Nanobody side chains at a tryptophan site on YoeB

A tryptophan on a helix near the N-terminus marks this site on the bacterial endoribonuclease YoeB. Around it lie other aromatic side chains, leucines, an aspartate and a short strand.

Target sequence: MTYVWDADAWSDYLYWQVQDRRTLKRINELLKDIARGAAQDTPHEGIGKPEALKHGLHDYWSRRISDEHRLIYKLVDDEIRIAACRYHYTP

Starting nanobody: QWQLVESGGGLVQAGGSLRLSCTASGFTIRIANMGWYRQTAGNEREWVAFITPGGSTRYADSVKGRFTISRDNAKNTVYLQMNSLKPEDTAVYYCAALDSETLEMSWGQGTPVTVSS

Structure prediction before any mutation:
Amino acid sequence: MTYVWDADAWSDYLYWQVQDRRTLKRINELLKDIARGAAQDTPHEGIGKPEALKHGLHDYWSRRISDEHRLIYKLVDDEIRIAACRYHYTP
Amino acid sequence: QWQLVESGGGLVQAGGSLRLSCTASGFTIRIANMGWYRQTAGNEREWVAFITPGGSTRYADSVKGRFTISRDNAKNTVYLQMNSLKPEDTAVYYCAALDSETLEMSWGQGTPVTVSS
Repeated sequence: MTYVWDADAWSDYLYWQVQDRRTLKRINELLKDIARGAAQDTPHEGIGKPEALKHGLHDYWSRRISDEHRLIYKLVDDEIRIAACRYHYTP
Repeated sequence: QWQLVESGGGLVQAGGSLRLSCTASGFTIRIANMGWYRQTAGNEREWVAFITPGGSTRYADSVKGRFTISRDNAKNTVYLQMNSLKPEDTAVYYCAALDSETLEMSWGQGTPVTVSS
């Protein structure tokens, strides 16, 4: 599995890299857990309360980083495509 | 092992231009998020610019309109074109890449840039 970052998601990730290493570590834990689940054909079972998004963008999922922040991602073939990792933002 | 080597730093007068290069080995930059960071003495490392595999670019507000990040996939090299340089741009500039499988950052050794007034 390969992580593929949208430009906005990469900006979010860089924000955490500078501002809060504990939040960055949590994001990495979630990403590794998504990869583990995908390899076991259970990509949406795991930590962070995986939830499917309803906003007309089916195939996107959410996992909780914290009360204020979500990891938004989509699985396409062997890629984990990250759309956001800050705020409750949805595409 | 992912390795990054910066070059092109030096002393330049305010208003001048400088082009930094970052050559990668151990991976192809085509599939990586590549970025430039800078650090002044006694301060935290500051993000400057990045380029995604798809070619999208983003810049810090302090350099927007003056700096341009680009890449040459055939040379496995990322560039930072720095125009209209100011004394506050004086820093050590680092190239960085995120390993898309391990989520570890790889850093170059840094190249110093001094902008004199």

Numbering is sequential along each chain, not by antibody convention, and that tryptophan is target W10. Each variant is compared with the parent, the best design so far. All structures and outcomes here come from computer prediction, not from experiment.

1. The first variant combines N33S, S100I and L103E. Binder N33 in CDR1 lies against target W5 and W10. In CDR3, S100 grazes target T2 and Y3, while L103 meets target Y3, N28, L31 and K32. Predicted binding is greatly reduced, and no reliable pose emerges. A charge in L103's partly nonpolar niche may be costly, but that effect is not isolated.

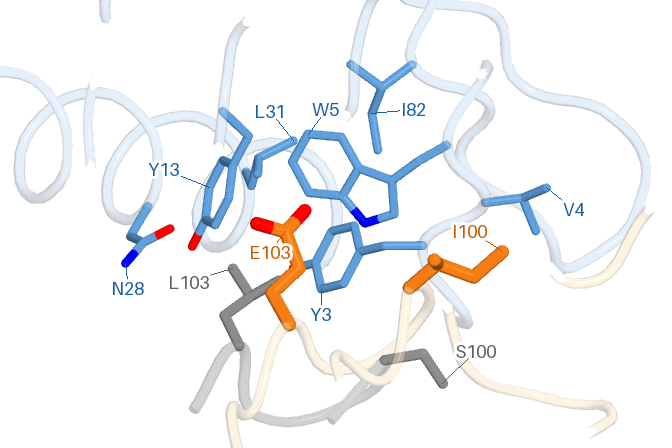
L103E and S100I overlaid on the parent's pose, with old side chains gray, new ones orange, and target residues including Y3 and L31 blue. Here and below, any dashes link polar atoms that lie close in one sampled model; the discussion ignores those that don't recur across predictions.

2. E101L changes a CDR3 glutamate that has no persistent target contact. Predicted binding is sharply reduced. The nanobody's placement becomes uncertain, which the contacts do not explain.

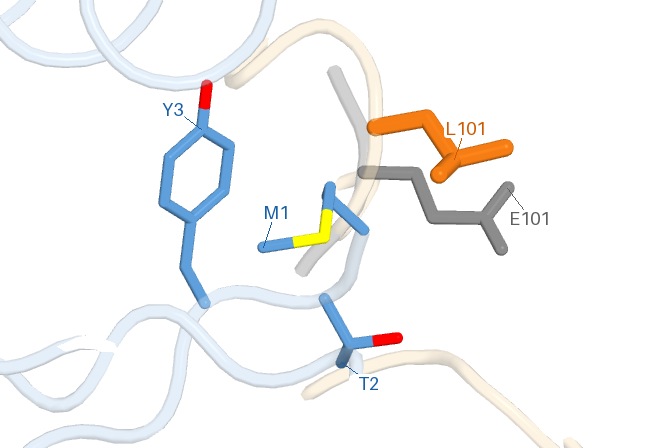
E101L with target M1, T2 and Y3.

3. L98F replaces a CDR3 leucine resting on target W5, W10 and Y13. Predicted binding is improved, and this becomes the parent. Phenylalanine keeps those partners, while binder M105 gains target W10 and binder N33 loses target W5. A broad ring probably fills this aromatic cluster better.

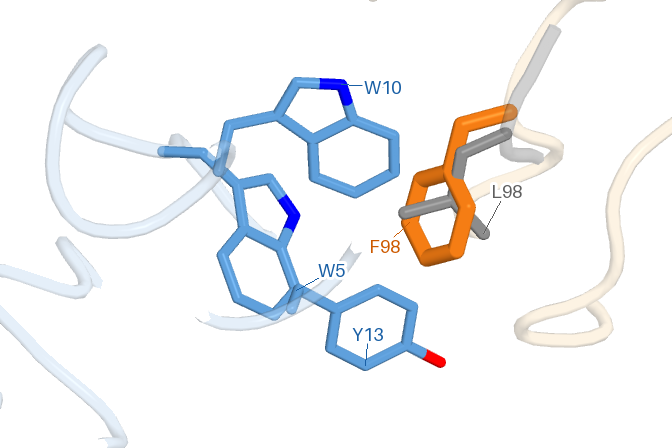
L98F with target W5, W10 and Y13.

4. N33Y, F50Y and S56Y come together. Binder N33 touches target W10; in CDR2, F50 covers target A7, W10, S11 and L14, and S56 brushes A7. The result is much reduced predicted binding, without a dependable pose. Added bulk around W10 may crowd the interface.

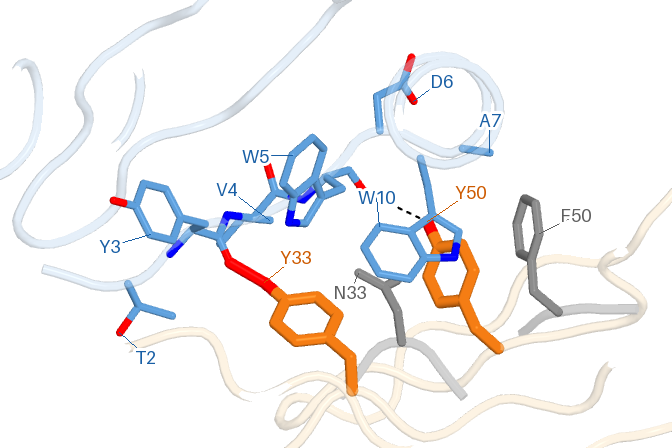
F50Y and N33Y with target W5, A7 and W10.

5. R58S replaces a CDR2 arginine that lies on target A7 and forms a salt bridge with target D8. Predicted binding is strongly reduced, and the pose is unresolved. Serine is uncharged and probably too short to take over either contact.

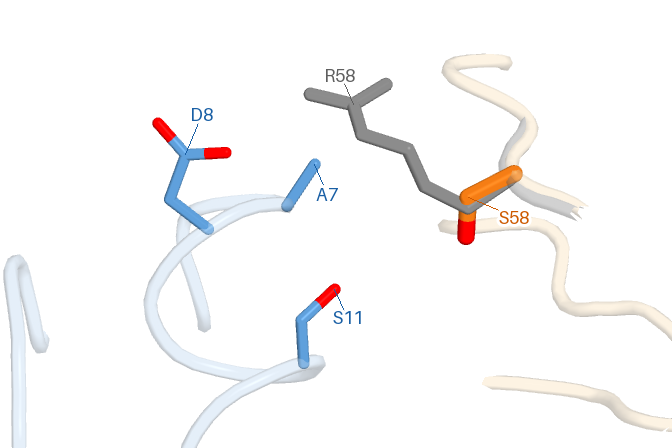
R58S overlaid on the parent's pose, with target A7, D8 and S11.

6. This variant carries S56W, F98V and L103Y. Binder S56 skims target A7, F98 meets the aromatic cluster, and L103 contacts target Y3, N28, L31 and K32. Predicted binding is greatly reduced, with no clear placement. Valine may leave the cluster underfilled, though either enlarged side chain could also interfere.

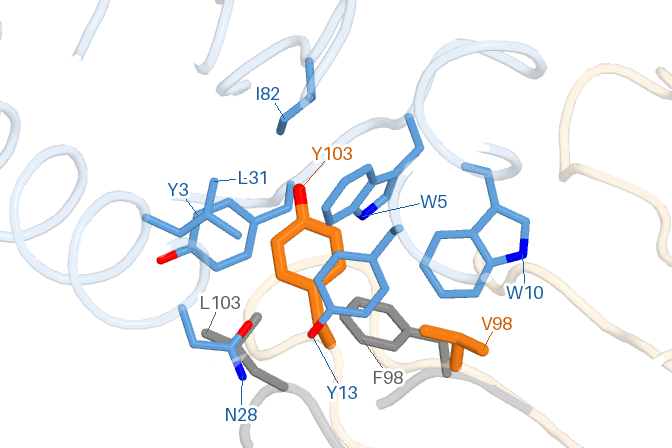
L103Y and F98V overlaid on the parent's pose, with target Y3, W5, W10 and L31.

7. Next come F50E, S100R, L103Y and M105L. Binder F50 spans the target helix from A7 to L14, S100 grazes target Y3, L103 occupies its niche by target L31, and M105 in CDR3 touches target W10 and Q17. Predicted binding is reduced by a wide margin, and no credible complex results. A carboxylate against the largely nonpolar helix face is one possible cause.

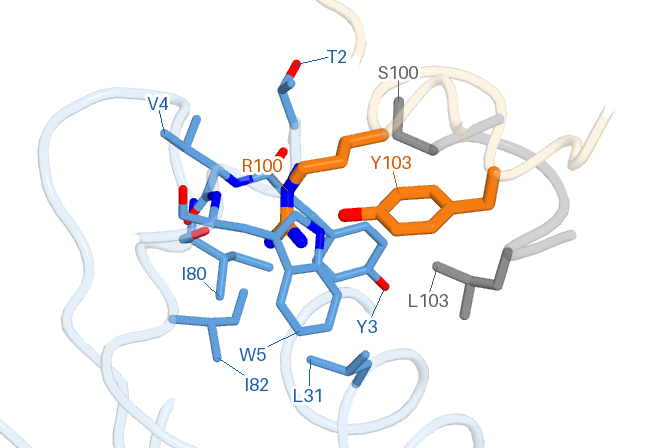
L103Y and S100R overlaid on the parent's pose, with target Y3, W5 and L31.

8. R58K puts lysine in place of the arginine contacting target A7 and D8. Predicted binding is sharply reduced, leaving the pose uncertain. Positive charge alone seems insufficient; arginine's reach and flat, hydrogen-bonding tip may matter.

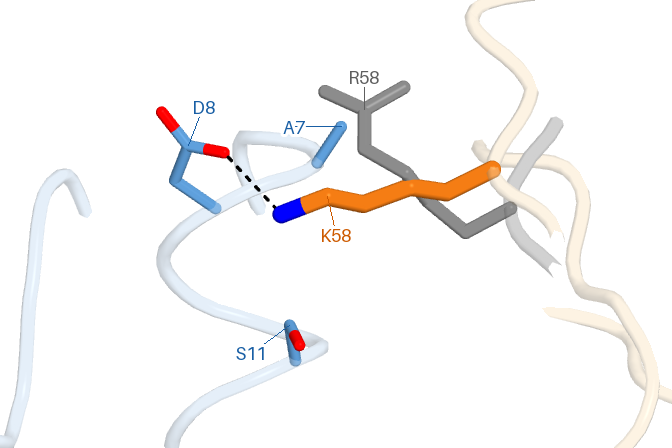
R58K with target A7, D8 and S11.

9. R58H exchanges the same arginine, the partner of target D8, for histidine. The variant has far lower predicted binding and no settled pose. Histidine, shorter and mostly neutral, probably cannot maintain the salt bridge.

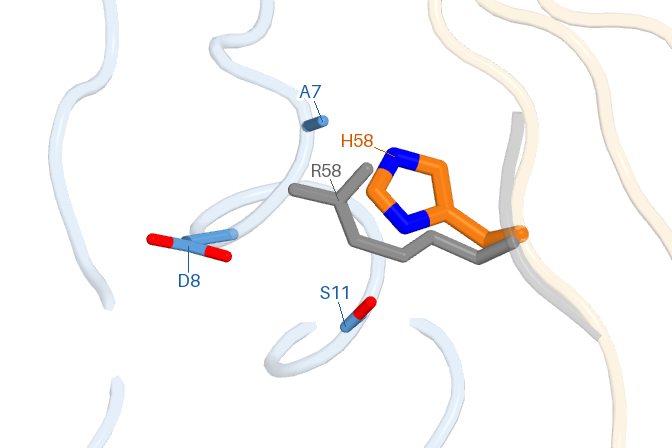
R58H overlaid on the parent's pose, with target A7, D8 and S11.

10. N33T, P53S and R58V are combined. Binder N33 touches target W10, P53 in CDR2 has no stable partner, and R58 engages target A7 and D8. Predicted binding is improved, and all three carry forward. T33 keeps W10, S53 brushes target Y3 and V4, and V58 rests on target A7 and S11. Binder S56 gains A7 as F50 and T52 lose it. The salt bridge is thus dispensable in this combination, although no single substitution can take the credit.

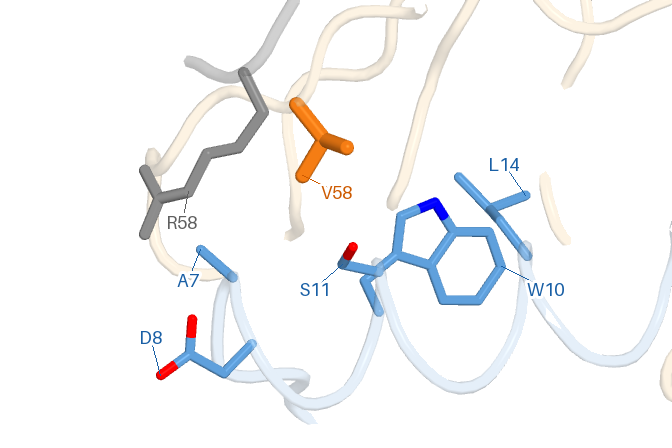
R58V with target A7, D8 and S11.

11. V58Q replaces the valine lying on target A7 and S11. Predicted binding is greatly reduced. The nanobody shifts, Q58 only grazes target L14, and binder F50 leaves target W10. In the binder framework, W47 loses L14 and Y37 loses a hydrogen bond to target Q17. Glutamine apparently supplies neither valine's compact packing nor arginine's charge.

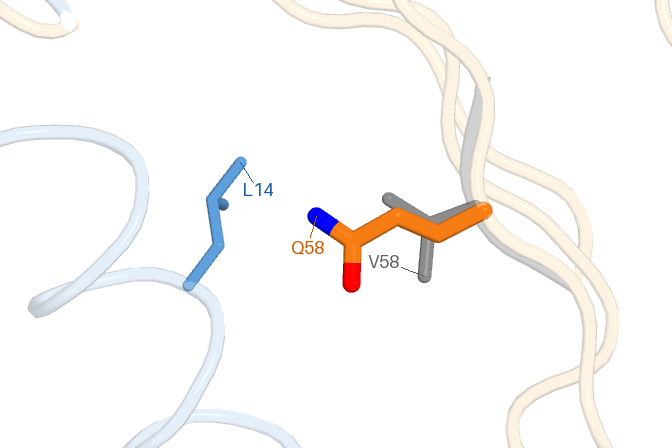
V58Q with target L14, the parent overlaid on the new pose.

12. V58R exchanges that valine, beside target A7 and S11, for the original arginine. Improved predicted binding makes this the parent. The D8 salt bridge returns, binder F50 and T52 regain target A7, and binder I31 reaches target T2. Arginine outranks valine here, suggesting that the gain in variant 10 came from N33T, P53S or both.

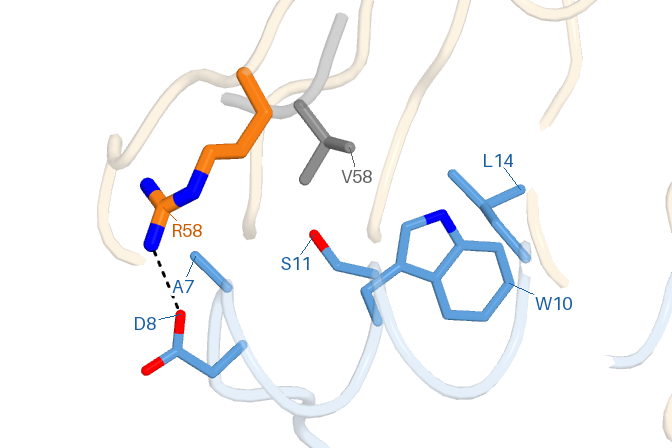
V58R with target A7, D8 and S11.

13. S100N alters a serine now resting against target Y3. Predicted binding is strongly reduced. N100 hydrogen-bonds to the Y3 backbone and binder L103 gains target L31, while binder I31 loses target T2. These contacts do not readily explain the drop.

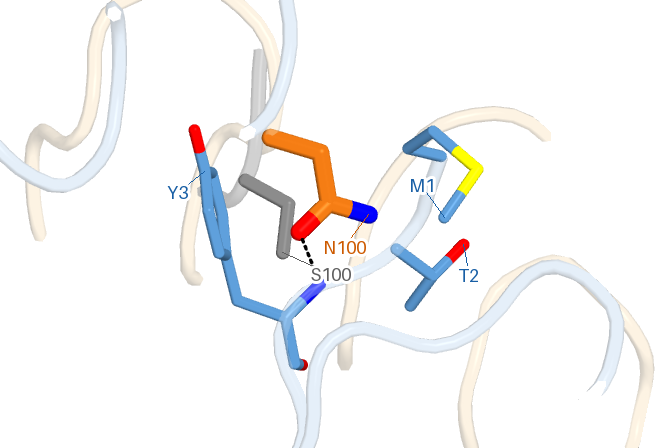
S100N with target M1, T2 and Y3.

14. I31L, T52Q, S53E and E101T span all three CDRs. Binder I31 contacts target T2, T52 contacts target A7, S53 skims target V4, and E101 has no regular partner. Predicted binding is improved, and the set is kept. In a shifted pose, Q52 lies on target V4 and W5 and hydrogen-bonds to the W5 backbone. E53 meets T2, T101 brushes target K32, and binder L31 makes no lasting contact. Framework Y37 gains target W10 and L14. A closer hold on the strand may contribute.

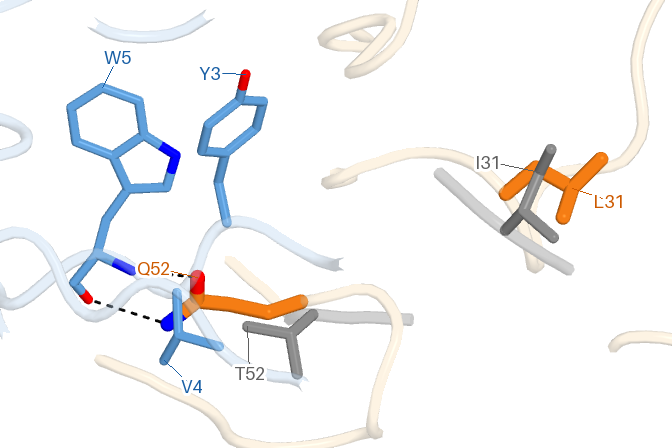
T52Q and I31L with target Y3, V4 and W5, the parent overlaid on the new pose.

15. This variant joins F50Y, R58Y, F98S and S100L. Binder F50 now touches target W5 and W10, R58 pairs with target D6, F98 meets the aromatic cluster, and S100 grazes target Y3. Predicted binding is much reduced, with no trustworthy pose. Losing both the F98 ring and the salt bridge is a plausible cause.

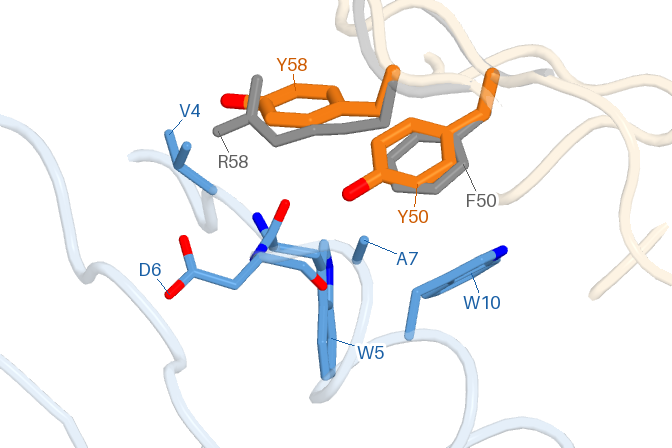
F50Y and R58Y overlaid on the parent's pose, with target W5, D6 and W10.

16. T33N changes a threonine that lacks a steady partner in this pose. The outcome is greatly reduced predicted binding. The complex cannot be placed reliably, and the contacts offer no reason.

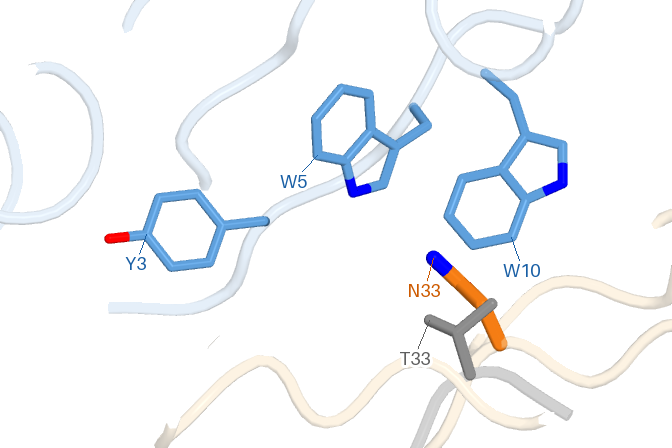
T33N with target Y3, W5 and W10.

17. T33N, Q52T and S100N are made together. Binder T33 has no consistent contact, Q52 holds target V4 and W5, and S100 skims target Y3. Predicted binding is improved, giving a new parent. The pose shifts: N33 and T52 both meet target W10, and binder F50 regains target A7, S11 and L14. N100 lies against Y3, forms a backbone-to-backbone hydrogen bond with it, and also hydrogen-bonds to W5. Both asparagines were unfavorable alone in earlier parents, so their value seems to depend on neighbors and pose.

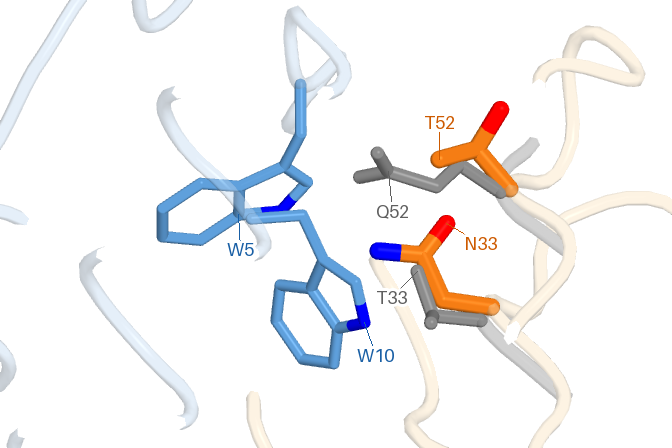
Q52T and T33N with target W5 and W10, the parent overlaid on the new pose.

18. N33W replaces the asparagine against target W10. Predicted binding is sharply reduced. Tryptophan reaches target W5 as well as W10, but the nanobody moves: its F50 loses target A7 and S11, and its T52 loses W10. The large ring probably displaces CDR2 from the helix.

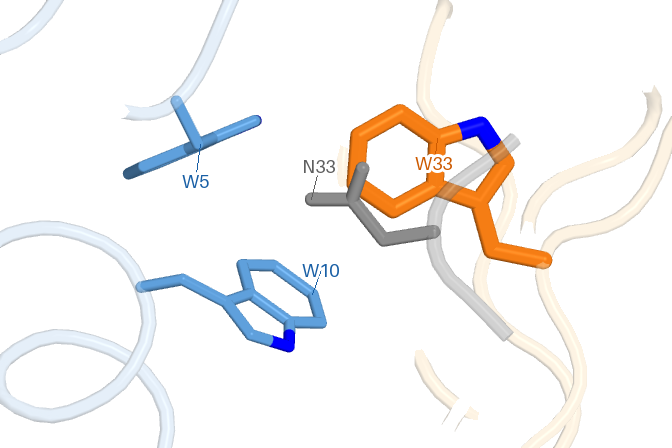
N33W with target W5 and W10.

The best design is variant 17, with predicted binding greatly improved over the start. Its net substitutions are I31L, P53E, L98F, S100N and E101T, and its interface is modelled with confidence.

Final nanobody: QWQLVESGGGLVQAGGSLRLSCTASGFTIRLANMGWYRQTAGNEREWVAFITEGGSTRYADSVKGRFTISRDNAKNTVYLQMNSLKPEDTAVYYCAAFDNTTLEMSWGQGTPVTVSS

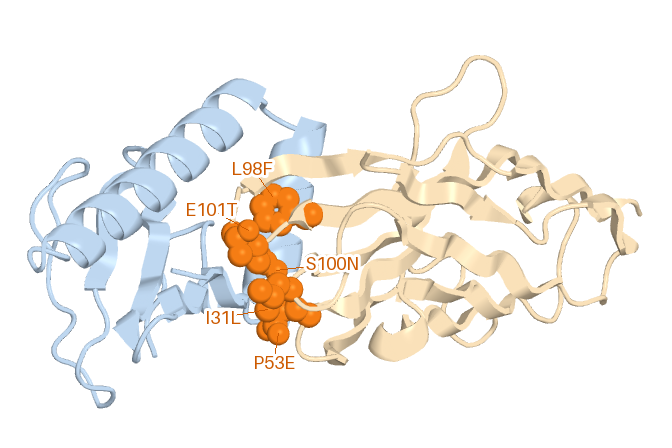
The final complex, with YoeB pale blue, the nanobody pale orange, and side chains that differ from the start as orange spheres.

The predictions favor a binder that surrounds target W10, with phenylalanine at 98 against the W5, W10 and Y13 cluster, phenylalanine at 50 along the helix, and modest side chains such as asparagine at 33 and threonine at 52. Around this core, binder W47 covers target L14, L103 meets target Y3, L31 and K32, and arginine at 58 pairs with target D8. Binder E53 and N100 engage the target strand, though asparagine at 100 is favored only in combination.

The predictions disfavor large aromatics at 33, leucine at 101, and serine, lysine, histidine or glutamine at 58. Shrinking F98 or replacing F50 or L103 also looks risky, although that evidence comes only from variants with several substitutions.